The target was an ANTAR domain-containing protein from Rhodococcus.

Target sequence: MTIEAHRDTRATRHLSALDAAIQILITARGSSYSADQAFDELLDSSMRHQVDVGDLAEALADLADGMHPDADDHRRARDVATREWGALLPGDTG

Starting nanobody, numbered sequentially like the target: QVKLQESGGGLVQPGGSLRLSCASSVPISSLLYVGWYRQAPGKQRELVAGIRRNGYIRYADSVKGRFTISRDDAKNTVFLQMNSLTTEDTAVYYCNALYYDEEGLGNYWGQGTQVTVSS

All structures and binding outcomes here were computed, not measured.

## Variant 1: R52D, Y100H

R52D with Y100H presumably made the binder far inferior to the starting baseline. In CDR2, Arg52 had formed a salt bridge with target Asp36 and leaned on Phe39, while Tyr100 in CDR3 had covered target Ala11 and Leu15. The variant could not be placed reliably. An acid facing Asp36 may have been repelled, but either mutation could have been responsible.

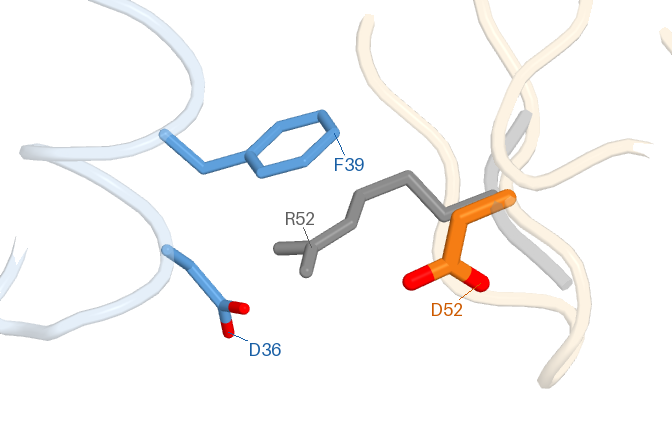
R52D overlaid on the baseline pose near Asp36 and Phe39, with the old side chain gray, the new one orange and target residues blue. Dashes in these pictures mark polar contacts in a single prediction; the discussion ignores those that don't recur across predictions.

## Variant 2: R52Q

With R52Q alone, contact with the target was expected to weaken sharply. No dependable binding mode emerged. Glutamine can donate hydrogen bonds but has no charge, so this particular baseline may have relied on the salt bridge to target Asp36.

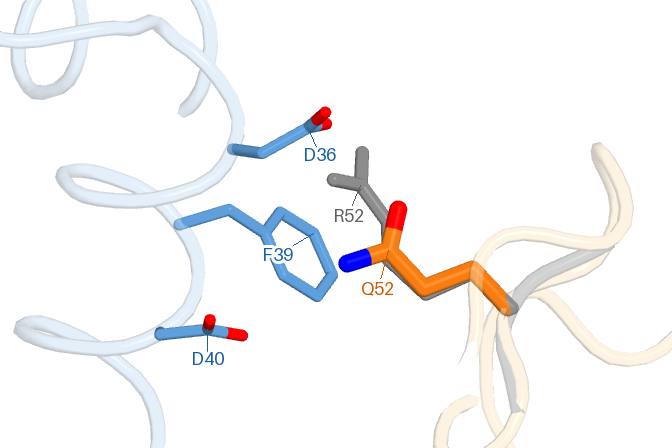
R52Q overlaid on the baseline pose near target Asp36, Phe39 and Asp40.

## Variant 3: N54S, D101S

The sequence containing N54S and D101S was predicted to bind more tightly and became the baseline. In CDR2, Asn54 had grazed target Asp36, whereas serine made no consistent contact. CDR3 position 101 only brushed target Ala11 before and after. These contacts did not explain the gain.

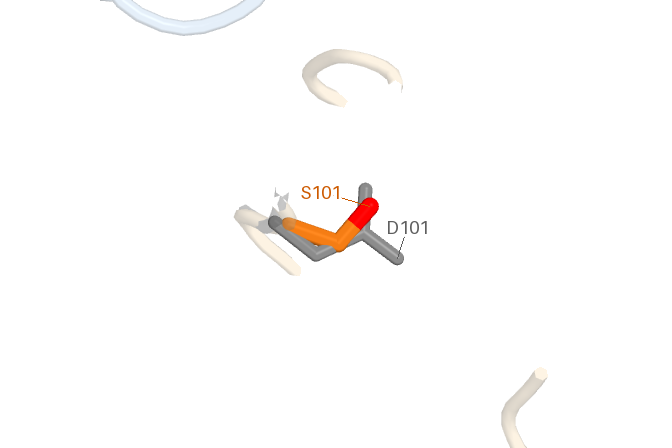
D101S, with no target residue close enough to draw.

## Variant 4: Y33D, R58Y

Y33D with R58Y appeared highly detrimental to predicted binding. Tyr33 in CDR1 had rested against target Phe39 and Leu43, and Arg58 in CDR2 had formed salt bridges with target Asp40 and Asp44. The resulting pose was uncertain. Putting an acid against hydrophobic residues and removing a complementary charge were both plausible causes.

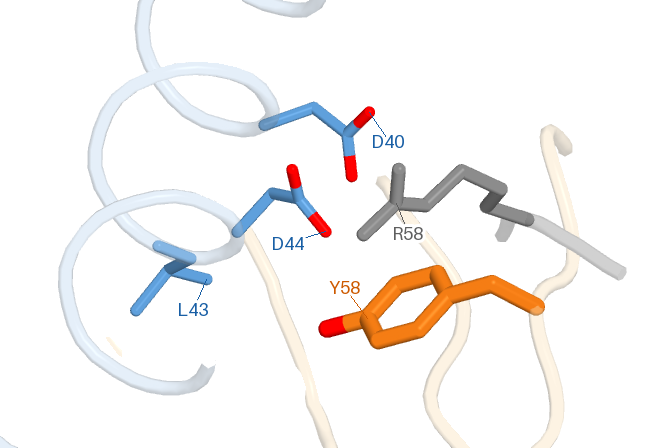
R58Y near target Asp40, Leu43 and Asp44.

## Variant 5: R52Q, R53L, S101E

Relative to the baseline, R52Q, R53L and S101E made the modelled interaction stronger, and all were carried forward. Gln52 replaced the salt bridge with a hydrogen bond to the backbone of target Asp36, while lying against Asp36 and Phe39. Neither Leu53 nor Glu101 made steady contact.

The pose shifted: binder Leu32 reached target Phe39, Ser54 hydrogen-bonded to Asp36, and Tyr56 traded its hydrogen bond with Asp40 for packing. Binder Tyr100 left target Ala11, and Glu103 lost its backbone bond to Arg10. Since R52Q alone had fared badly, its effect seemed to depend on the surrounding sequence.

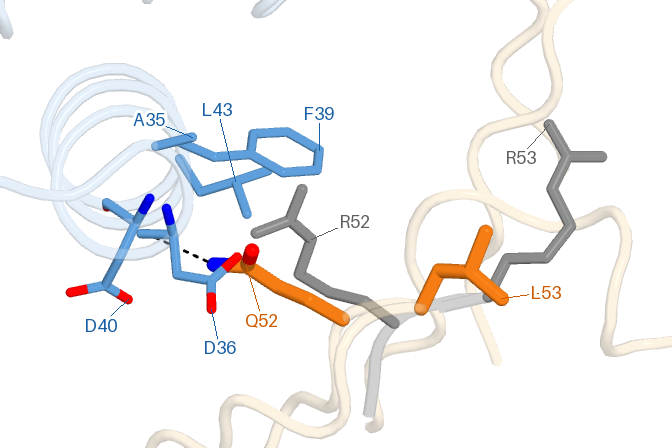
R52Q and R53L near target Asp36, Phe39 and Asp40.

## Variant 6: R58Y, L98F, E102D

With R58Y, L98F and E102D in place, the binder fell far short of the baseline in predicted binding. No trustworthy pose was found. Tyrosine could not reproduce Arg58's salt bridges to target Asp40 and Asp44, and phenylalanine may have crowded the spot where CDR3's Leu98 met target Phe39 and Val53. Glu102 had lacked stable contacts.

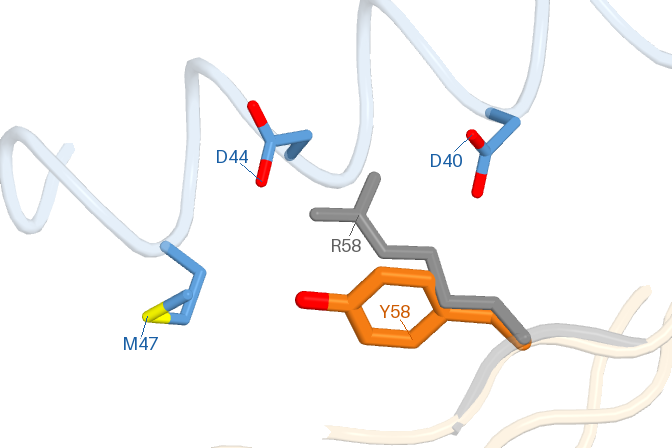
R58Y overlaid on the baseline pose near target Asp40, Asp44 and Met47.

## Variant 7: R58N

R58N presumably left the binder inferior to the baseline. Asparagine still touched and hydrogen-bonded to target Asp40, but the salt bridges to Asp40 and Asp44 vanished. As the pose moved, binder Tyr100 regained target Ala11, while Tyr33 lost Phe39 and Asn107 lost its hydrogen bond to target Asp52. This single change suggested that the acidic pair preferred a long, positive side chain.

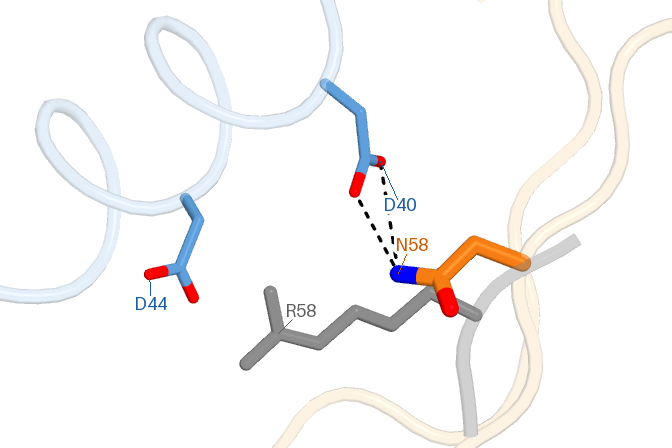
R58N near target Asp40 and Asp44.

## Variant 8: Y33V, Y56K, Y100H

With Y33V, Y56K and Y100H applied, binding was expected to weaken greatly. Tyr33 had covered target Phe39 and Leu43, CDR2's Tyr56 had lain over Asp36 and Asp40, and Tyr100 had hydrogen-bonded to Asp19 and the Leu15 backbone. The variant had no convincing pose. Lysine's favorable charge apparently could not offset the combined losses.

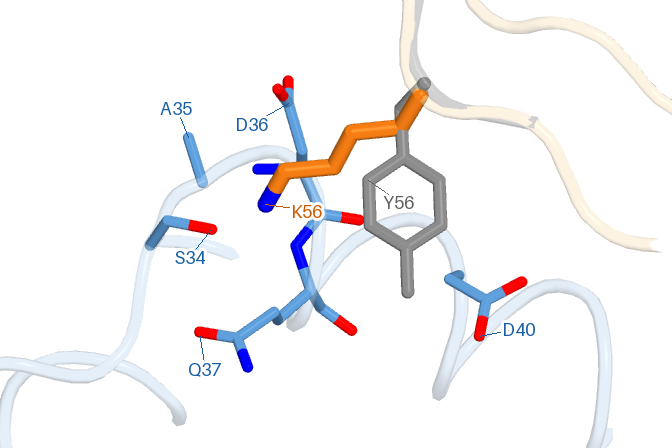
Y56K overlaid on the baseline pose near target Asp36, Gln37 and Asp40.

## Variant 9: Q52R, E101D

The sequence containing Q52R and E101D bound more loosely in the model. Arg52 kept glutamine's contacts and restored the salt bridge to target Asp36, while Asp101 skimmed Ala11. The pose shifted, giving binder Tyr56, Glu103 and Leu105 hydrogen bonds to target Asp40, Arg10 and His14, respectively. However, binder Leu32 left target Phe39, Ser54 lost its bond to Asp36, and Arg58 no longer packed against Asp44. Those losses may have outweighed the salt bridge.

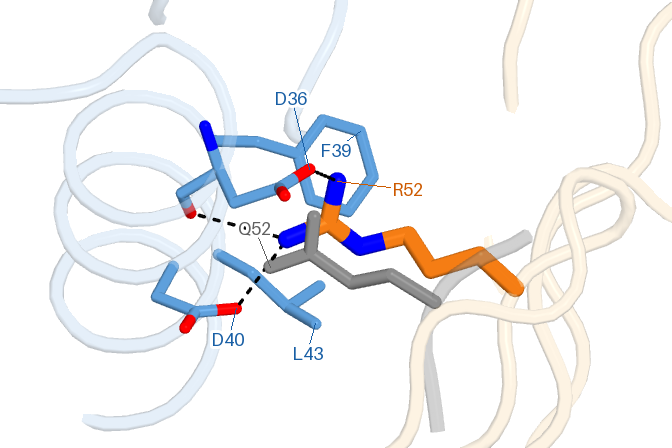
Q52R near target Asp36, Phe39 and Asp40.

## Variant 10: S54G, L98F, N107I

S54G, L98F and N107I together appeared severely detrimental to computed binding, and the pose was unresolved. Glycine lacked the hydroxyl that Ser54 had offered target Asp36, and isoleucine could not replace the hydrogen bond from CDR3's Asn107 to target Asp52. Phe98 again added bulk beside target Phe39 and Val53. The individual effects could not be separated.

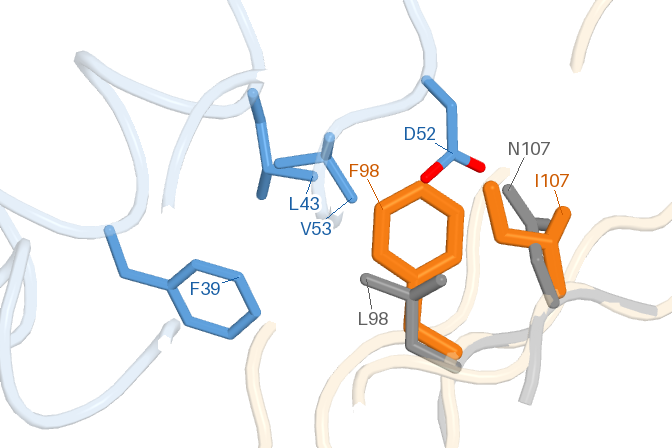
L98F and N107I overlaid on the baseline pose near target Phe39, Leu43, Asp52 and Val53.

## Variant 11: Y56L

Relative to the baseline, Y56L made the predicted interaction much weaker. Tyr56 had spanned target Asp36 and Asp40, and with leucine no reliable complex formed. A broad ring with a polar tip probably suited this acidic surface better than a branched hydrocarbon.

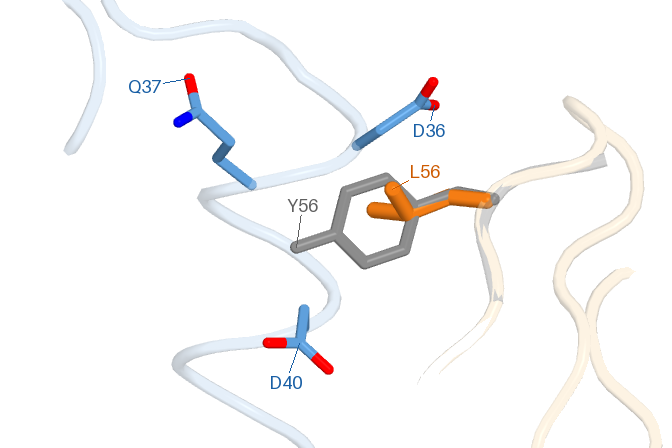
Y56L overlaid on the baseline pose near target Asp36, Gln37 and Asp40.

## Variant 12: S54N

With S54N in place, the binder was predicted to underperform the baseline by a wide margin. Asparagine kept the hydrogen bond to target Asp36, but the pose moved. Binder Leu105 gained target Val53, while Leu32, Tyr56 and Arg58 lost packing against Phe39, Asp40 and Asp44, respectively. Serine's small size perhaps let its neighbors settle closer.

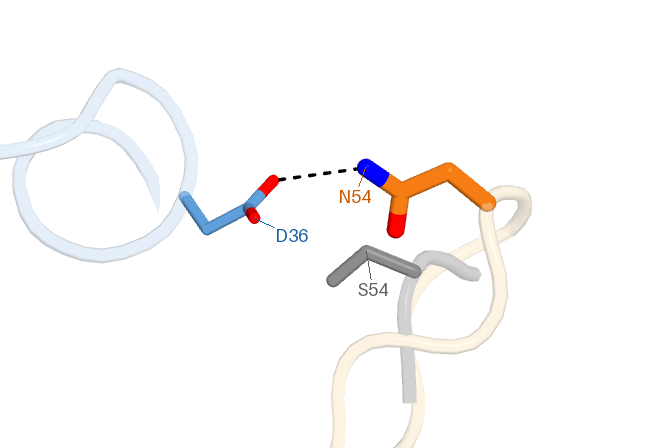
S54N beside target Asp36.

## Variant 13: Y100L

Y100L presumably made the binder superior to the baseline, and it was kept. Leucine gave up tyrosine's hydrogen bonds to target Asp19 and the Leu15 backbone and nestled against Ala11 and Leu15, a patch that likely favored a compact hydrophobe. In the shifted pose, binder Tyr56 reached target Gln37, and the backbones of Glu103 and Leu105 bonded to Arg10 and His14. Binder Tyr33 lost target Phe39, and Asn107 lost target Asp52.

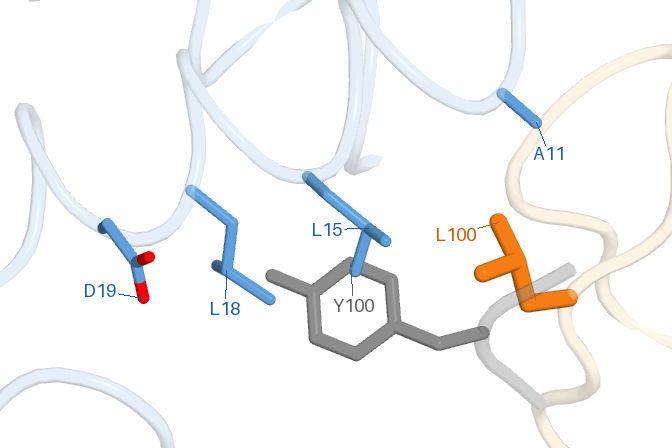
Y100L near target Ala11, Leu15, Leu18 and Asp19.

## Variant 14: Y99A, E103S

With Y99A and E103S applied in CDR3, binding was expected to stay about the same, so the baseline stood. Position 99 made no lasting contact either way. Position 103 held target Arg10 through its backbone, which serine did just as well.

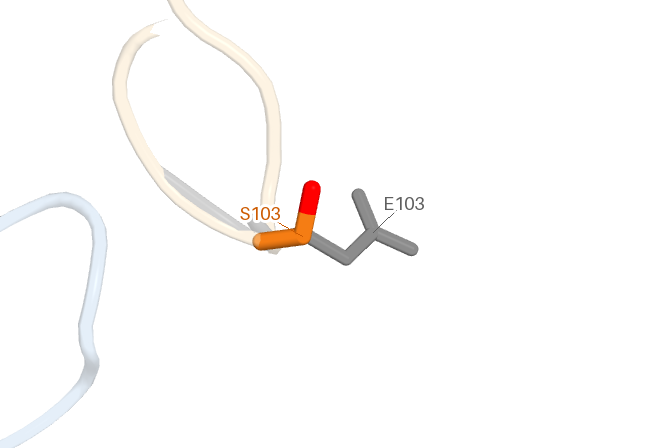
E103S, with no target residue close enough to draw.

## Variant 15: L32N, N96Q, E102L

The sequence containing L32N, N96Q and E102L was modelled as binding far more loosely. CDR1's Leu32 had sat against target Phe39, which asparagine only grazed. Leu102 lost the backbone-to-backbone hydrogen bond with target Ala11, and binder Leu105 stopped packing against His14. Gln96 in CDR3 made fuller contact with target Met47, but apparently not enough to compensate.

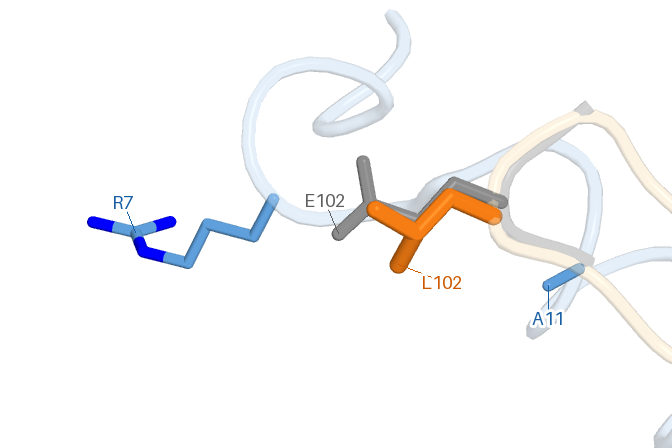
E102L near target Arg7 and Ala11.

## Variant 16: Y33K, L98Y

Y33K with L98Y appeared detrimental to predicted binding. Lys33 kept contact with target Leu43 and added a salt bridge to Asp40. Tyr98, however, met target Leu43 instead of Phe39 and Val53, and binder Leu105 lost its hold on His14. The larger ring may have unseated CDR3, though it was not tested alone.

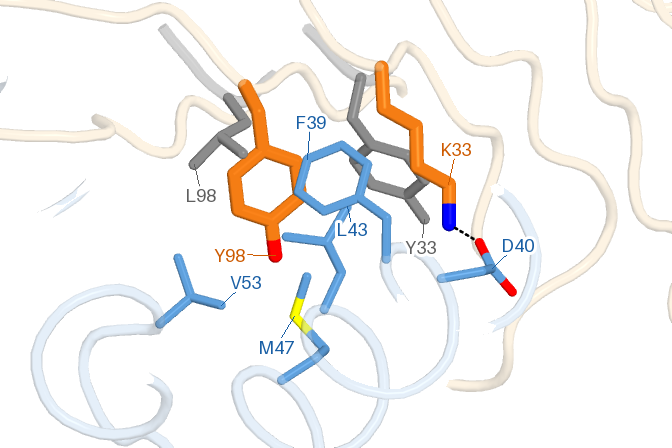
L98Y and Y33K near target Phe39, Asp40, Leu43 and Val53.

## Variant 17: L32R, Y33I, G104D

Relative to the baseline, L32R, Y33I and G104D made the computed interaction far weaker, with no credible pose. Leu32 and Tyr33 had covered target Phe39 and Leu43, while CDR3's Gly104 had passed close to Arg10, Ala11 and His14. A charge beside Phe39, the lost ring or crowding at position 104 could each have contributed.

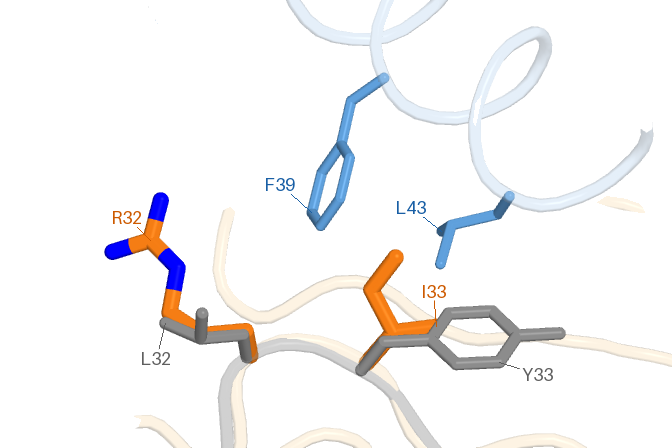
L32R and Y33I overlaid on the baseline pose near target Phe39 and Leu43.

## Variant 18: I57K

With I57K in place, the binder roughly matched the baseline in predicted binding, and the mutation was not kept. Neither residue at this CDR2 position engaged the target consistently, which probably explained the tolerance.

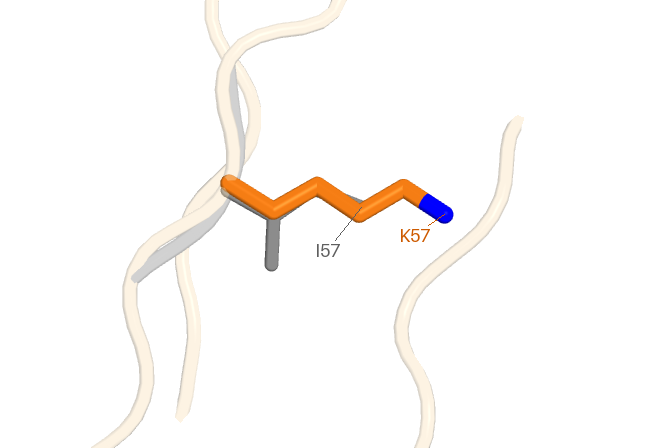
I57K, with no target residue close enough to draw.

## What the predictions favored

The best design was variant 13, carrying R52Q, R53L, N54S, D101E and Y100L. It had a confidently modelled interface and was predicted to bind far better than the start.

Final sequence: QVKLQESGGGLVQPGGSLRLSCASSVPISSLLYVGWYRQAPGKQRELVAGIQLSGYIRYADSVKGRFTISRDDAKNTVFLQMNSLTTEDTAVYYCNALYLEEEGLGNYWGQGTQVTVSS

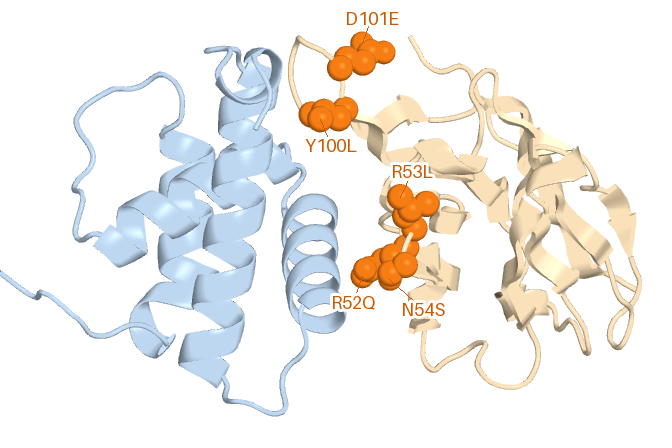
The final complex, with the target pale blue, the binder pale orange and side chains that differ from the start as orange spheres.

At the target's acidic helical face, Asp36, Asp40 and Asp44, the predictions favored a long cation at binder position 58, tyrosine at 56 and a small hydrogen-bonding serine at 54. Glutamine suited position 52, but only alongside the other changes.

The target's hydrophobic surfaces were matched by Leu32 against Phe39, Tyr33 against Leu43, Leu98 against Phe39 and Val53, and framework Tyr37 and Trp109 against Met47. Leucine was preferred at 100, facing target Ala11 and Leu15. Binder Leu105 lay against target His14 and Val53, and the backbone at 102, 103 and 105 bonded to Ala11, Arg10 and His14. Side chains at 57, 99 and 103 seemed more forgiving.

The predictions argued against neutralizing Arg58, putting leucine at 56 or enlarging Ser54. Aromatics at 98 and polar residues at 32 also fared poorly, though only tested in combinations. An added salt bridge was no guarantee of better predicted binding when hydrophobic contacts were lost with it.